A nanobody against a phage MerR-type helix-turn-helix protein

The surface this nanobody covered had two parts: a helical face mixing charged and nonpolar side chains, and neighbouring loops rich in arginine. The target was an HTH MerR-type domain-containing protein from an unclassified Caudoviricetes phage, possibly just one domain of it.

Target sequence: MLKDNINYLRIGEVAKRIDKTTQTIKSWYGWAEFTGDKEIQSGLPTIYRFDKRGTRYFKESDIPQLEKWYNKYISYGTMSNYLKAKKK

Starting nanobody: EVQLVESGGGLVEAGGSLRLSCVASGLDFEDISMAWFRQVPGQEREFVSHISWVIDITYYADSVKGRFTISRDNAKNAMYLQMNELKPDDTAVYYCAATFSVFPSVYIPEEYDFWGQGTQVTVSS

The two are predicted to dock like this:
Amino acid sequence: MLKDNINYLRIGEVAKRIDKTTQTIKSWYGWAEFTGDKEIQSGLPTIYRFDKRGTRYFKESDIPQLEKWYNKYISYGTMSNYLKAKKK
Amino acid sequence: EVQLVESGGGLVEAGGSLRLSCVASGLDFEDISMAWFRQVPGQEREFVSHISWVIDITYYADSVKGRFTISRDNAKNAMYLQMNELKPDDTAVYYCAATFSVFPSVYIPEEYDFWGQGTQVTVSS
């Protein structure tokens, strides 16, 4: 969807762009929600809505941020190991 | 025109079970998080359970954990609450609620954008 010369994507199109499933992308947001960790949550792209139906959109230019987020947290191994590492 | 419609309430003896349903319309159902709240007349709405728009993330009030199970069926635009081992203290009007928030404070009624009309659950001793 184009809006003000910015392309916004549904989760299915984002998934195709990064060679993942929609379920995988949802699991990243789900993990961030479950942890309650502000750093983990803020690293994920903002989700946009434009209508009363509440349909979620991703800004196309934010795809590199999503990939950076994934690469950062996969490098810690399991999510449990990441949480232990972030206890300072 | 967003509508949330609850059903499945009724009278049941203590120890019994009920299953509540909430059918949503006017929403992109896969993109919303949903919850059950309950209210006794003269009291504030109390959080019961929440199911996230992301896969298999659920929350429960301590008072219902282990007895109640929240679930959703995106194909039917419906959310459910299976209530087992019901107690007289579970007597209330049960409300379905929905939010667009990505990271909501699940326990806070003000976080929810839409509410159903409520369905009465009465548990006799």

Positions are numbered sequentially along each chain, not by an antibody scheme. The binder's CDR1 lay against the target's loops around R10 and R53, CDR2 faced the helix running from K26 to E33, and CDR3 reached both. Every structure and effect described here came from a computed prediction of the interface, not from measurement. Each mutant was built on the current lead, initially the starting nanobody, and compared with it.

The first mutant changed V to H at position 106, a CDR3 residue with no steady target contact. The edit was predicted to be tolerated, with little change either way. Histidine found no lasting partner either, which probably explains the indifference. The lead stayed the same.

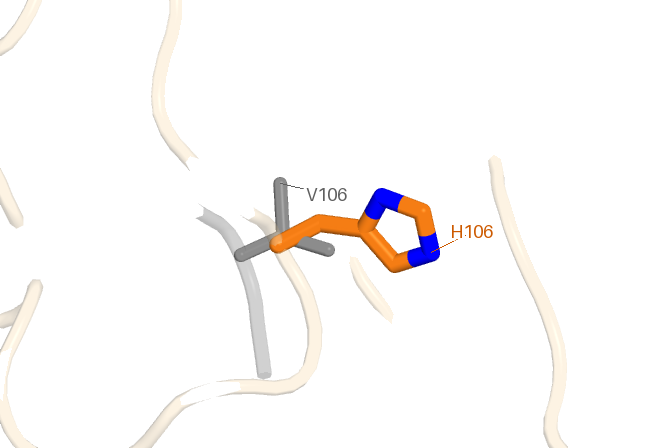
V to H at position 106, with no target residue near enough to draw; close-ups show old side chains in gray, new ones in orange and target residues in blue. These views use one predicted model apiece and draw its polar contacts as dashes; a bond that most other predictions lack is treated as absent in the text.

Next came D to H at position 28 and E to A at position 30 in CDR1, with V to M at position 102 in CDR3. D28 had formed a salt bridge with the target's R10, a backbone hydrogen bond with R53, and a hydrogen bond and packing contact with T55. E30 had grazed the target's K26, and V102 had rested on Y29 and I47. The modelled interface deteriorated, and the binder could not be placed reliably. Removing acids near basic residues may have contributed, though no edit could be singled out.

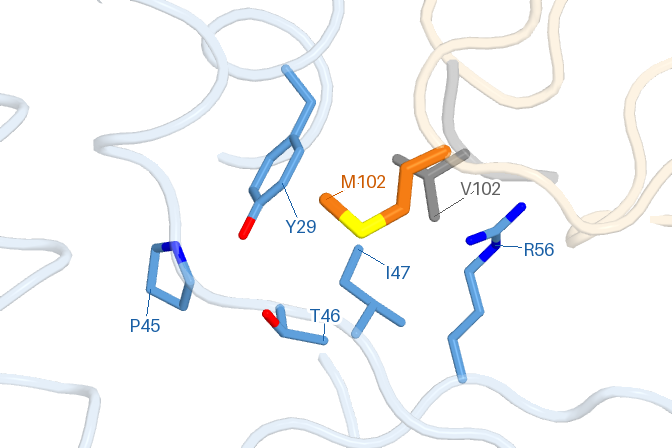
V to M at position 102, with target residues Y29, P45, T46, I47 and R56.

Another mutant combined D to N at position 28 with three CDR2 edits: S to R at position 52, I to L at position 55 and I to Y at position 57. D28 had paired with the target's R10, S52 had hydrogen-bonded to E33, and I55 and I57 had touched Q23 and G30 respectively. This set was predicted to impair binding severely, leaving no trustworthy pose. Lost charge and added bulk were both plausible causes.

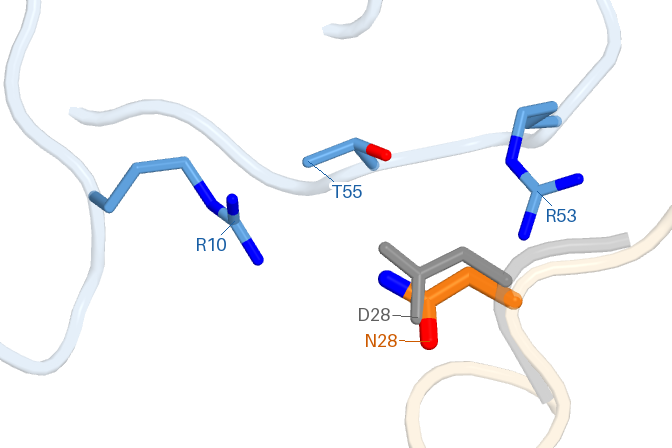
D to N at position 28, with target residues R10, R53 and T55.

G to Q at position 26 and E to Y at position 30, both in CDR1, were tested with F to D at position 100 in CDR3. G26 had brushed the target's K52 and R53, and E30 its K26. F100 had lain against R49, R53 and G54, with a backbone hydrogen bond to R56. The combination was predicted to be damaging, and its placement was uncertain. Aspartate could not supply a ring's broad surface, but the other edits may have mattered too.

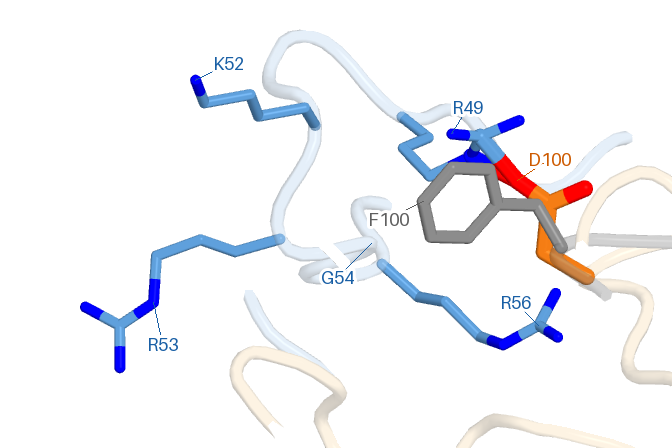
F to D at position 100, with target residues R49, K52, R53, G54 and R56.

W to D at position 53 altered a CDR2 residue nestled against the target's K26, Y29, I47 and R56. The modelled interface deteriorated sharply, and no dependable pose emerged. Despite the positive charges nearby, this site probably needed a large ring to cover tyrosine, isoleucine and the hydrocarbon stems of lysine and arginine.

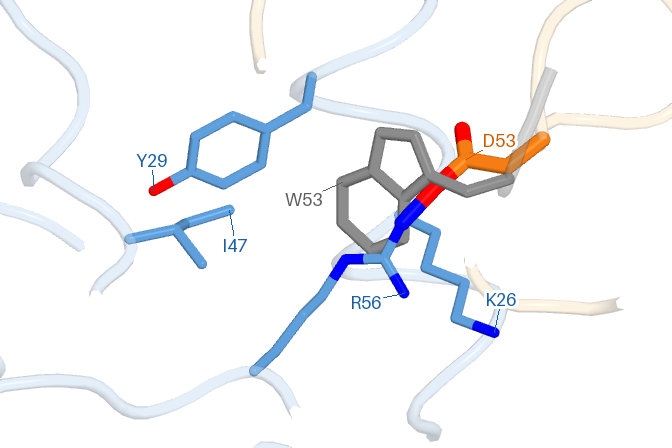
W to D at position 53, with target residues K26, Y29, I47 and R56.

The following mutant carried L to V at position 27, D to F at position 28 and D to P at position 31 in CDR1, plus F to Y at position 103 in CDR3. L27's backbone had bonded to the target's R53, both aspartates had paired with R10, and D31 had also bonded to and packed against R56. F103 had covered Y29, A32, E33 and Q41. Predicted binding was greatly impaired, with no reliable docking. Losing both acids or constraining the loop with proline could have been responsible.

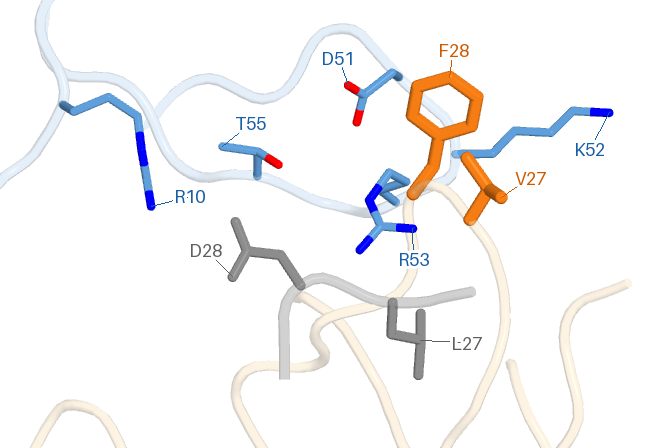
D to F at position 28 and L to V at position 27, laid onto the earlier design's pose, with target residues R10, D51, K52, R53 and T55.

S to N at position 52 and I to K at position 57 were joined by V to F at position 102. The old residues had met the target's E33, its G30, and its Y29 and I47, respectively. Together the edits were predicted to be highly damaging, and the binder's position became unclear. Each new side chain was longer or bulkier, so crowding was one possible explanation.

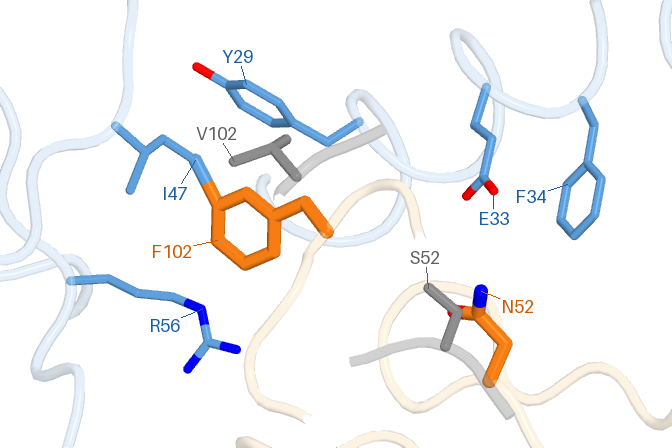
V to F at position 102 and S to N at position 52, with target residues Y29, E33, F34, I47 and R56.

Then came S to E at position 52, Y to N at position 59 and F to S at position 103. S52 and Y59, both in CDR2, had hydrogen-bonded to the target's E33, while F103 had lain across the same helix. The modelled interface deteriorated badly and gave no credible pose. Placing an acid near E33 and removing two aromatic rings could each have hurt.

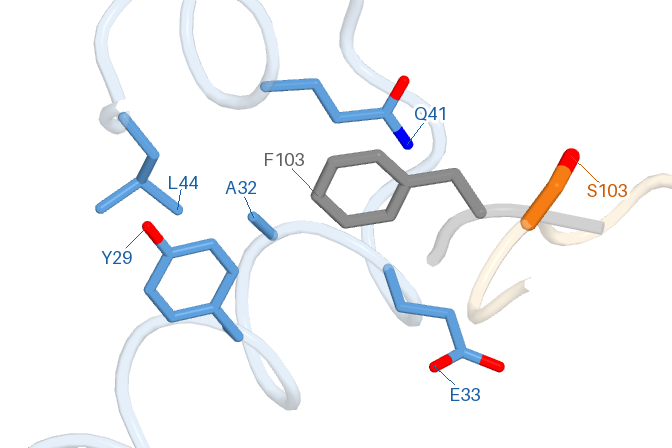
F to S at position 103, laid onto the earlier design's pose, with target residues Y29, A32, E33, Q41 and L44.

W to E at position 53 revisited the tryptophan that rested on the target's K26, Y29, I47 and R56. It was predicted to impair binding drastically, again without a settled pose. Glutamate's extra reach over aspartate was no remedy, supporting the inference that this site needed packing more than opposite charge.

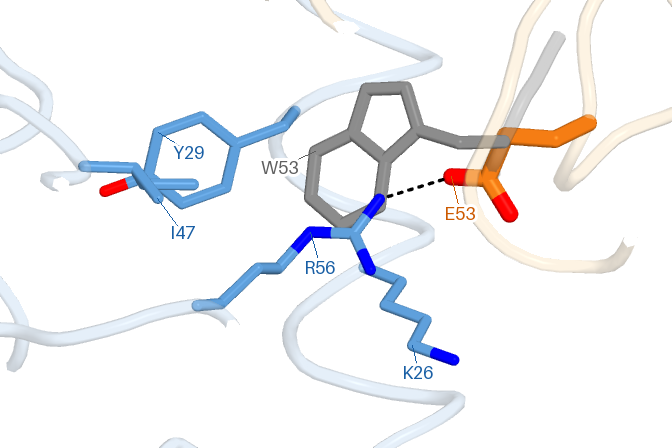
W to E at position 53, with target residues K26, Y29, I47 and R56.

D to G at position 28 was tried alone, on the residue that engaged the target's R10, R53 and T55. The prediction marked it as damaging, and the complex could not be modelled with confidence. Glycine can make backbone bonds but no salt bridge, so the acidic side chain probably mattered, as it may have in the earlier mutants that replaced it.

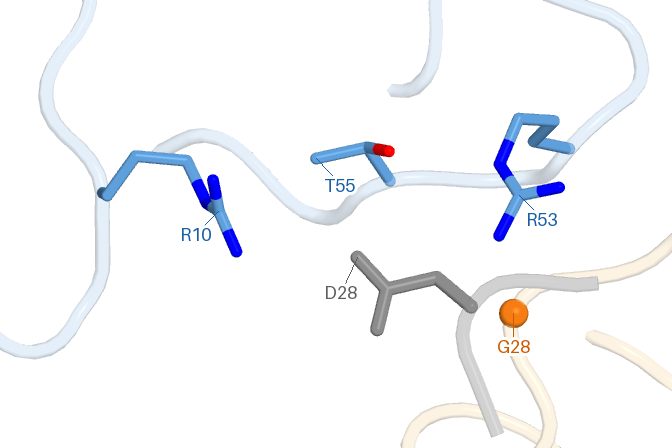
D to G at position 28, with target residues R10, R53 and T55.

The next mutant brought together L to I at position 27, I to V at position 55 and I to N at position 57. L27's backbone had bonded to the target's R53, I55 had touched Q23, and I57 had leaned on G30. The modelled interface improved, and this became the current lead. I27 kept the backbone bond, while V55 only skimmed the target's K86. N57 hydrogen-bonded to the target's G30 backbone, E33, Y82 and K86, and packed against E33. The binder's Y59 also gained packing on E33, while D28 lost its packing on T55. A compact amide plausibly suited this polar patch, though its effect was not isolated.

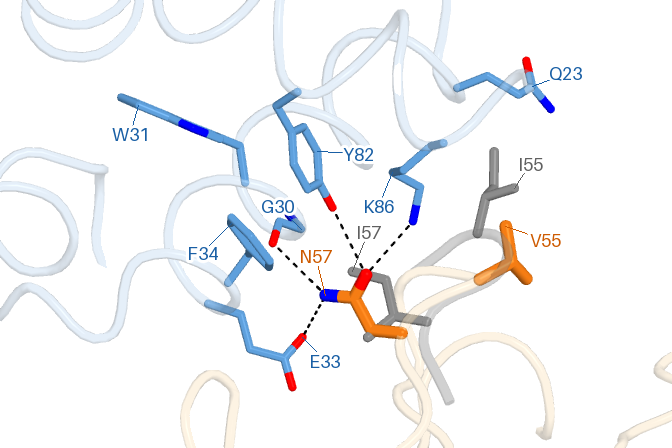
I to N at position 57 and I to V at position 55, with target residues Q23, G30, W31, E33, F34, Y82 and K86.

F to L at position 100 replaced the ring lying against the target's R49, R53 and G54. This edit was predicted to impair binding. Leucine touched only R49, through packing and a backbone bond, and the binder's I27 lost its bond to R53. As with aspartate, a smaller side chain seemed unable to span the loop.

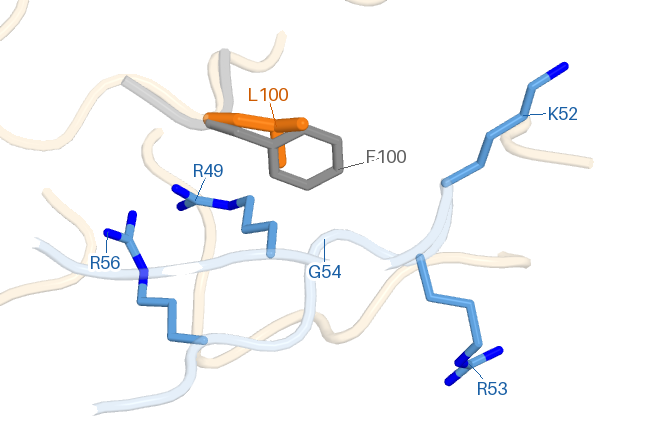
F to L at position 100, with target residues R49, K52, R53, G54 and R56.

D to G at position 31 removed a residue that had paired with the target's R10 and both bonded to and packed against R56. It was predicted to be advantageous, and the mutant took over as the current lead. G31 made a backbone hydrogen bond to the target's R49. The binder's D28 traded its hydrogen bond to T55 for packing, V55 settled against K86, and F100 lost its backbone bond to R56. These contacts did not clearly explain the gain; glycine may have let CDR1 sit more comfortably.

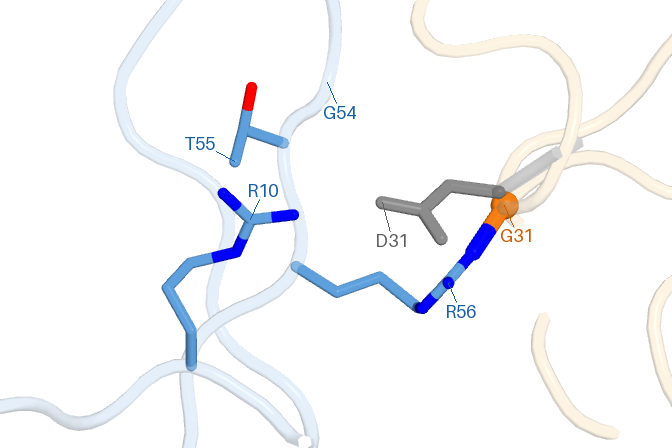
D to G at position 31, with target residues R10, G54, T55 and R56.

On that lead, G to R at position 26 and G to V at position 31 accompanied H to K at position 50. G26 had skimmed the target's K52 and R53, G31 had bonded to R49, and H50 in CDR2 had no steady contact. The modelled interface deteriorated greatly, leaving the pose unresolved. Replacing flexible glycines and adding positive charge near a basic surface were both possible causes.

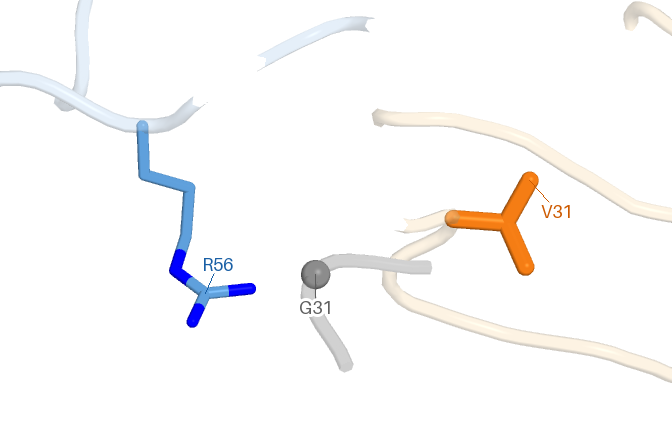
G to V at position 31, laid onto the earlier design's pose, with target residue R56.

G to N at position 31 came with D to Y at position 56 and Y to G at position 59. G31 had bonded to the target's R49, D56 in CDR2 had grazed K86, and Y59 had bonded to and packed against E33. The trio was predicted to be damaging. N31 packed against the target's R56 and bonded to it through the backbone, Y56 still only grazed K86, and G59 made no steady contact. The binder's E30 gained a salt bridge with K26 and F100's backbone bond moved from R49 to R56, but D28 and V55 lost packing. Giving up Y59's hold on E33 was a likely, though unisolated, cost.

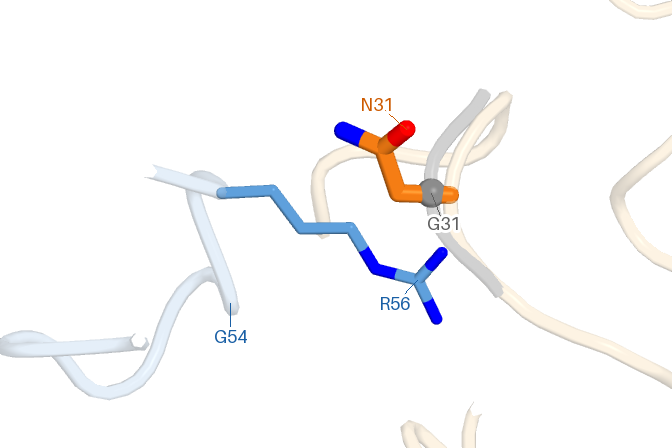
G to N at position 31, with target residues G54 and R56.

A further mutant combined I to L at position 27, I to Q at position 32, D to S at position 56 and Y to R at position 107. I27's backbone had bonded to the target's R53 and D56 had brushed K86, while I32 in CDR1 and Y107 in CDR3 had no steady contacts. The set was predicted to improve binding and became the current lead. The restored L27 packed against the target's R53, Q32 hydrogen-bonded to the G54 backbone, and S56 and R107 had no lasting partners. The binder's D28 gained a salt bridge with R10 and a hydrogen bond to T55, and E30 paired with K26. G31 lost its bond to R49, and V55 its packing on the target's S27 and K86. A better-seated CDR1 may have accounted for the gain, though no single edit could be credited.

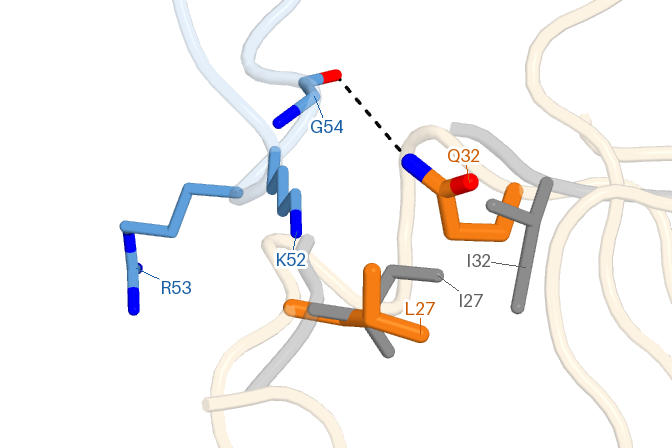
I to L at position 27 and I to Q at position 32, with target residues K52, R53 and G54.

G to V at position 26 changed the glycine that lightly touched the target's K52 and R53. Predicted binding was severely impaired, and no convincing pose remained. So light a contact did not explain the loss. Mutants with glutamine or arginine here had also fared poorly, suggesting that the loop needed glycine's small size or backbone freedom.

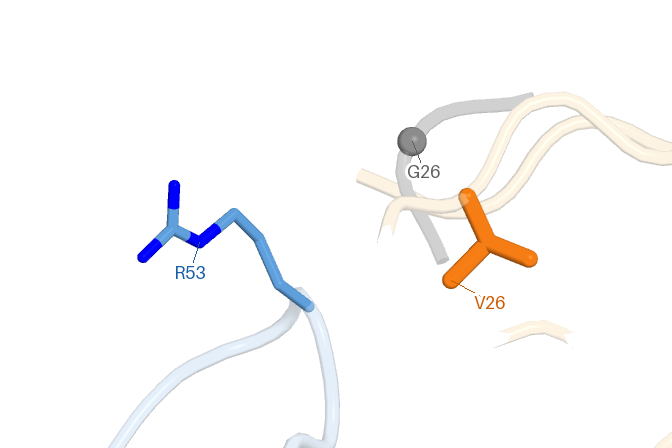
G to V at position 26, with target residue R53.

The best design overall was therefore the lead that introduced Q32. It differed from the start by carrying G31, Q32, V55, S56, N57 and R107, and its confidently modelled interface was greatly improved.

Final nanobody: EVQLVESGGGLVEAGGSLRLSCVASGLDFEGQSMAWFRQVPGQEREFVSHISWVVSNTYYADSVKGRFTISRDNAKNAMYLQMNELKPDDTAVYYCAATFSVFPSVRIPEEYDFWGQGTQVTVSS

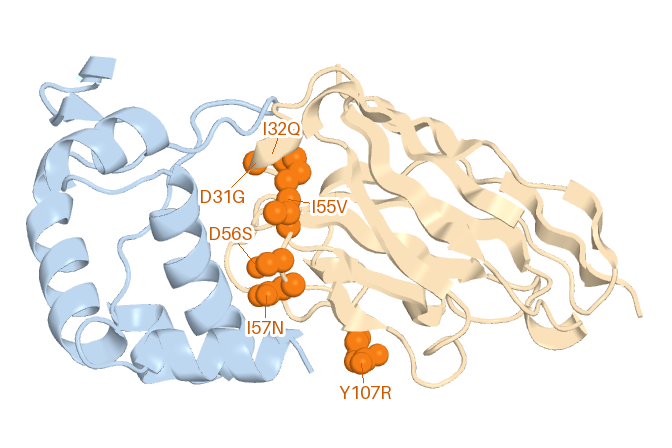
The whole final complex, with the target in pale blue, the binder in pale orange and side chains that differ from the start as orange spheres.

Against this target, the predictions favored aromatic packing surrounded by well-placed polar groups. The binder's W53 covered the target's K26, Y29, I47 and R56, and in the final model F100 spread over I47, Y48, R49, G54 and R56. Single edits supported keeping both rings. The binder's V54, V102 and F103 added nonpolar packing around the target's Y29, although they were never tested alone.

Along the basic loops, the predictions favored an acid at binder position 28 facing the target's R10, and glycines at binder positions 26 and 31. With less direct evidence, they favored Q32 reaching the target's G54 backbone, and the neutral hydrogen-bond donors S52, N57 and Y59 around the target's E33. The predictions argued against swapping the key rings for acids or smaller side chains, stripping the charge from position 28, or replacing those glycines with larger residues. Even on this positively charged surface, an acid appeared to help only in the right place.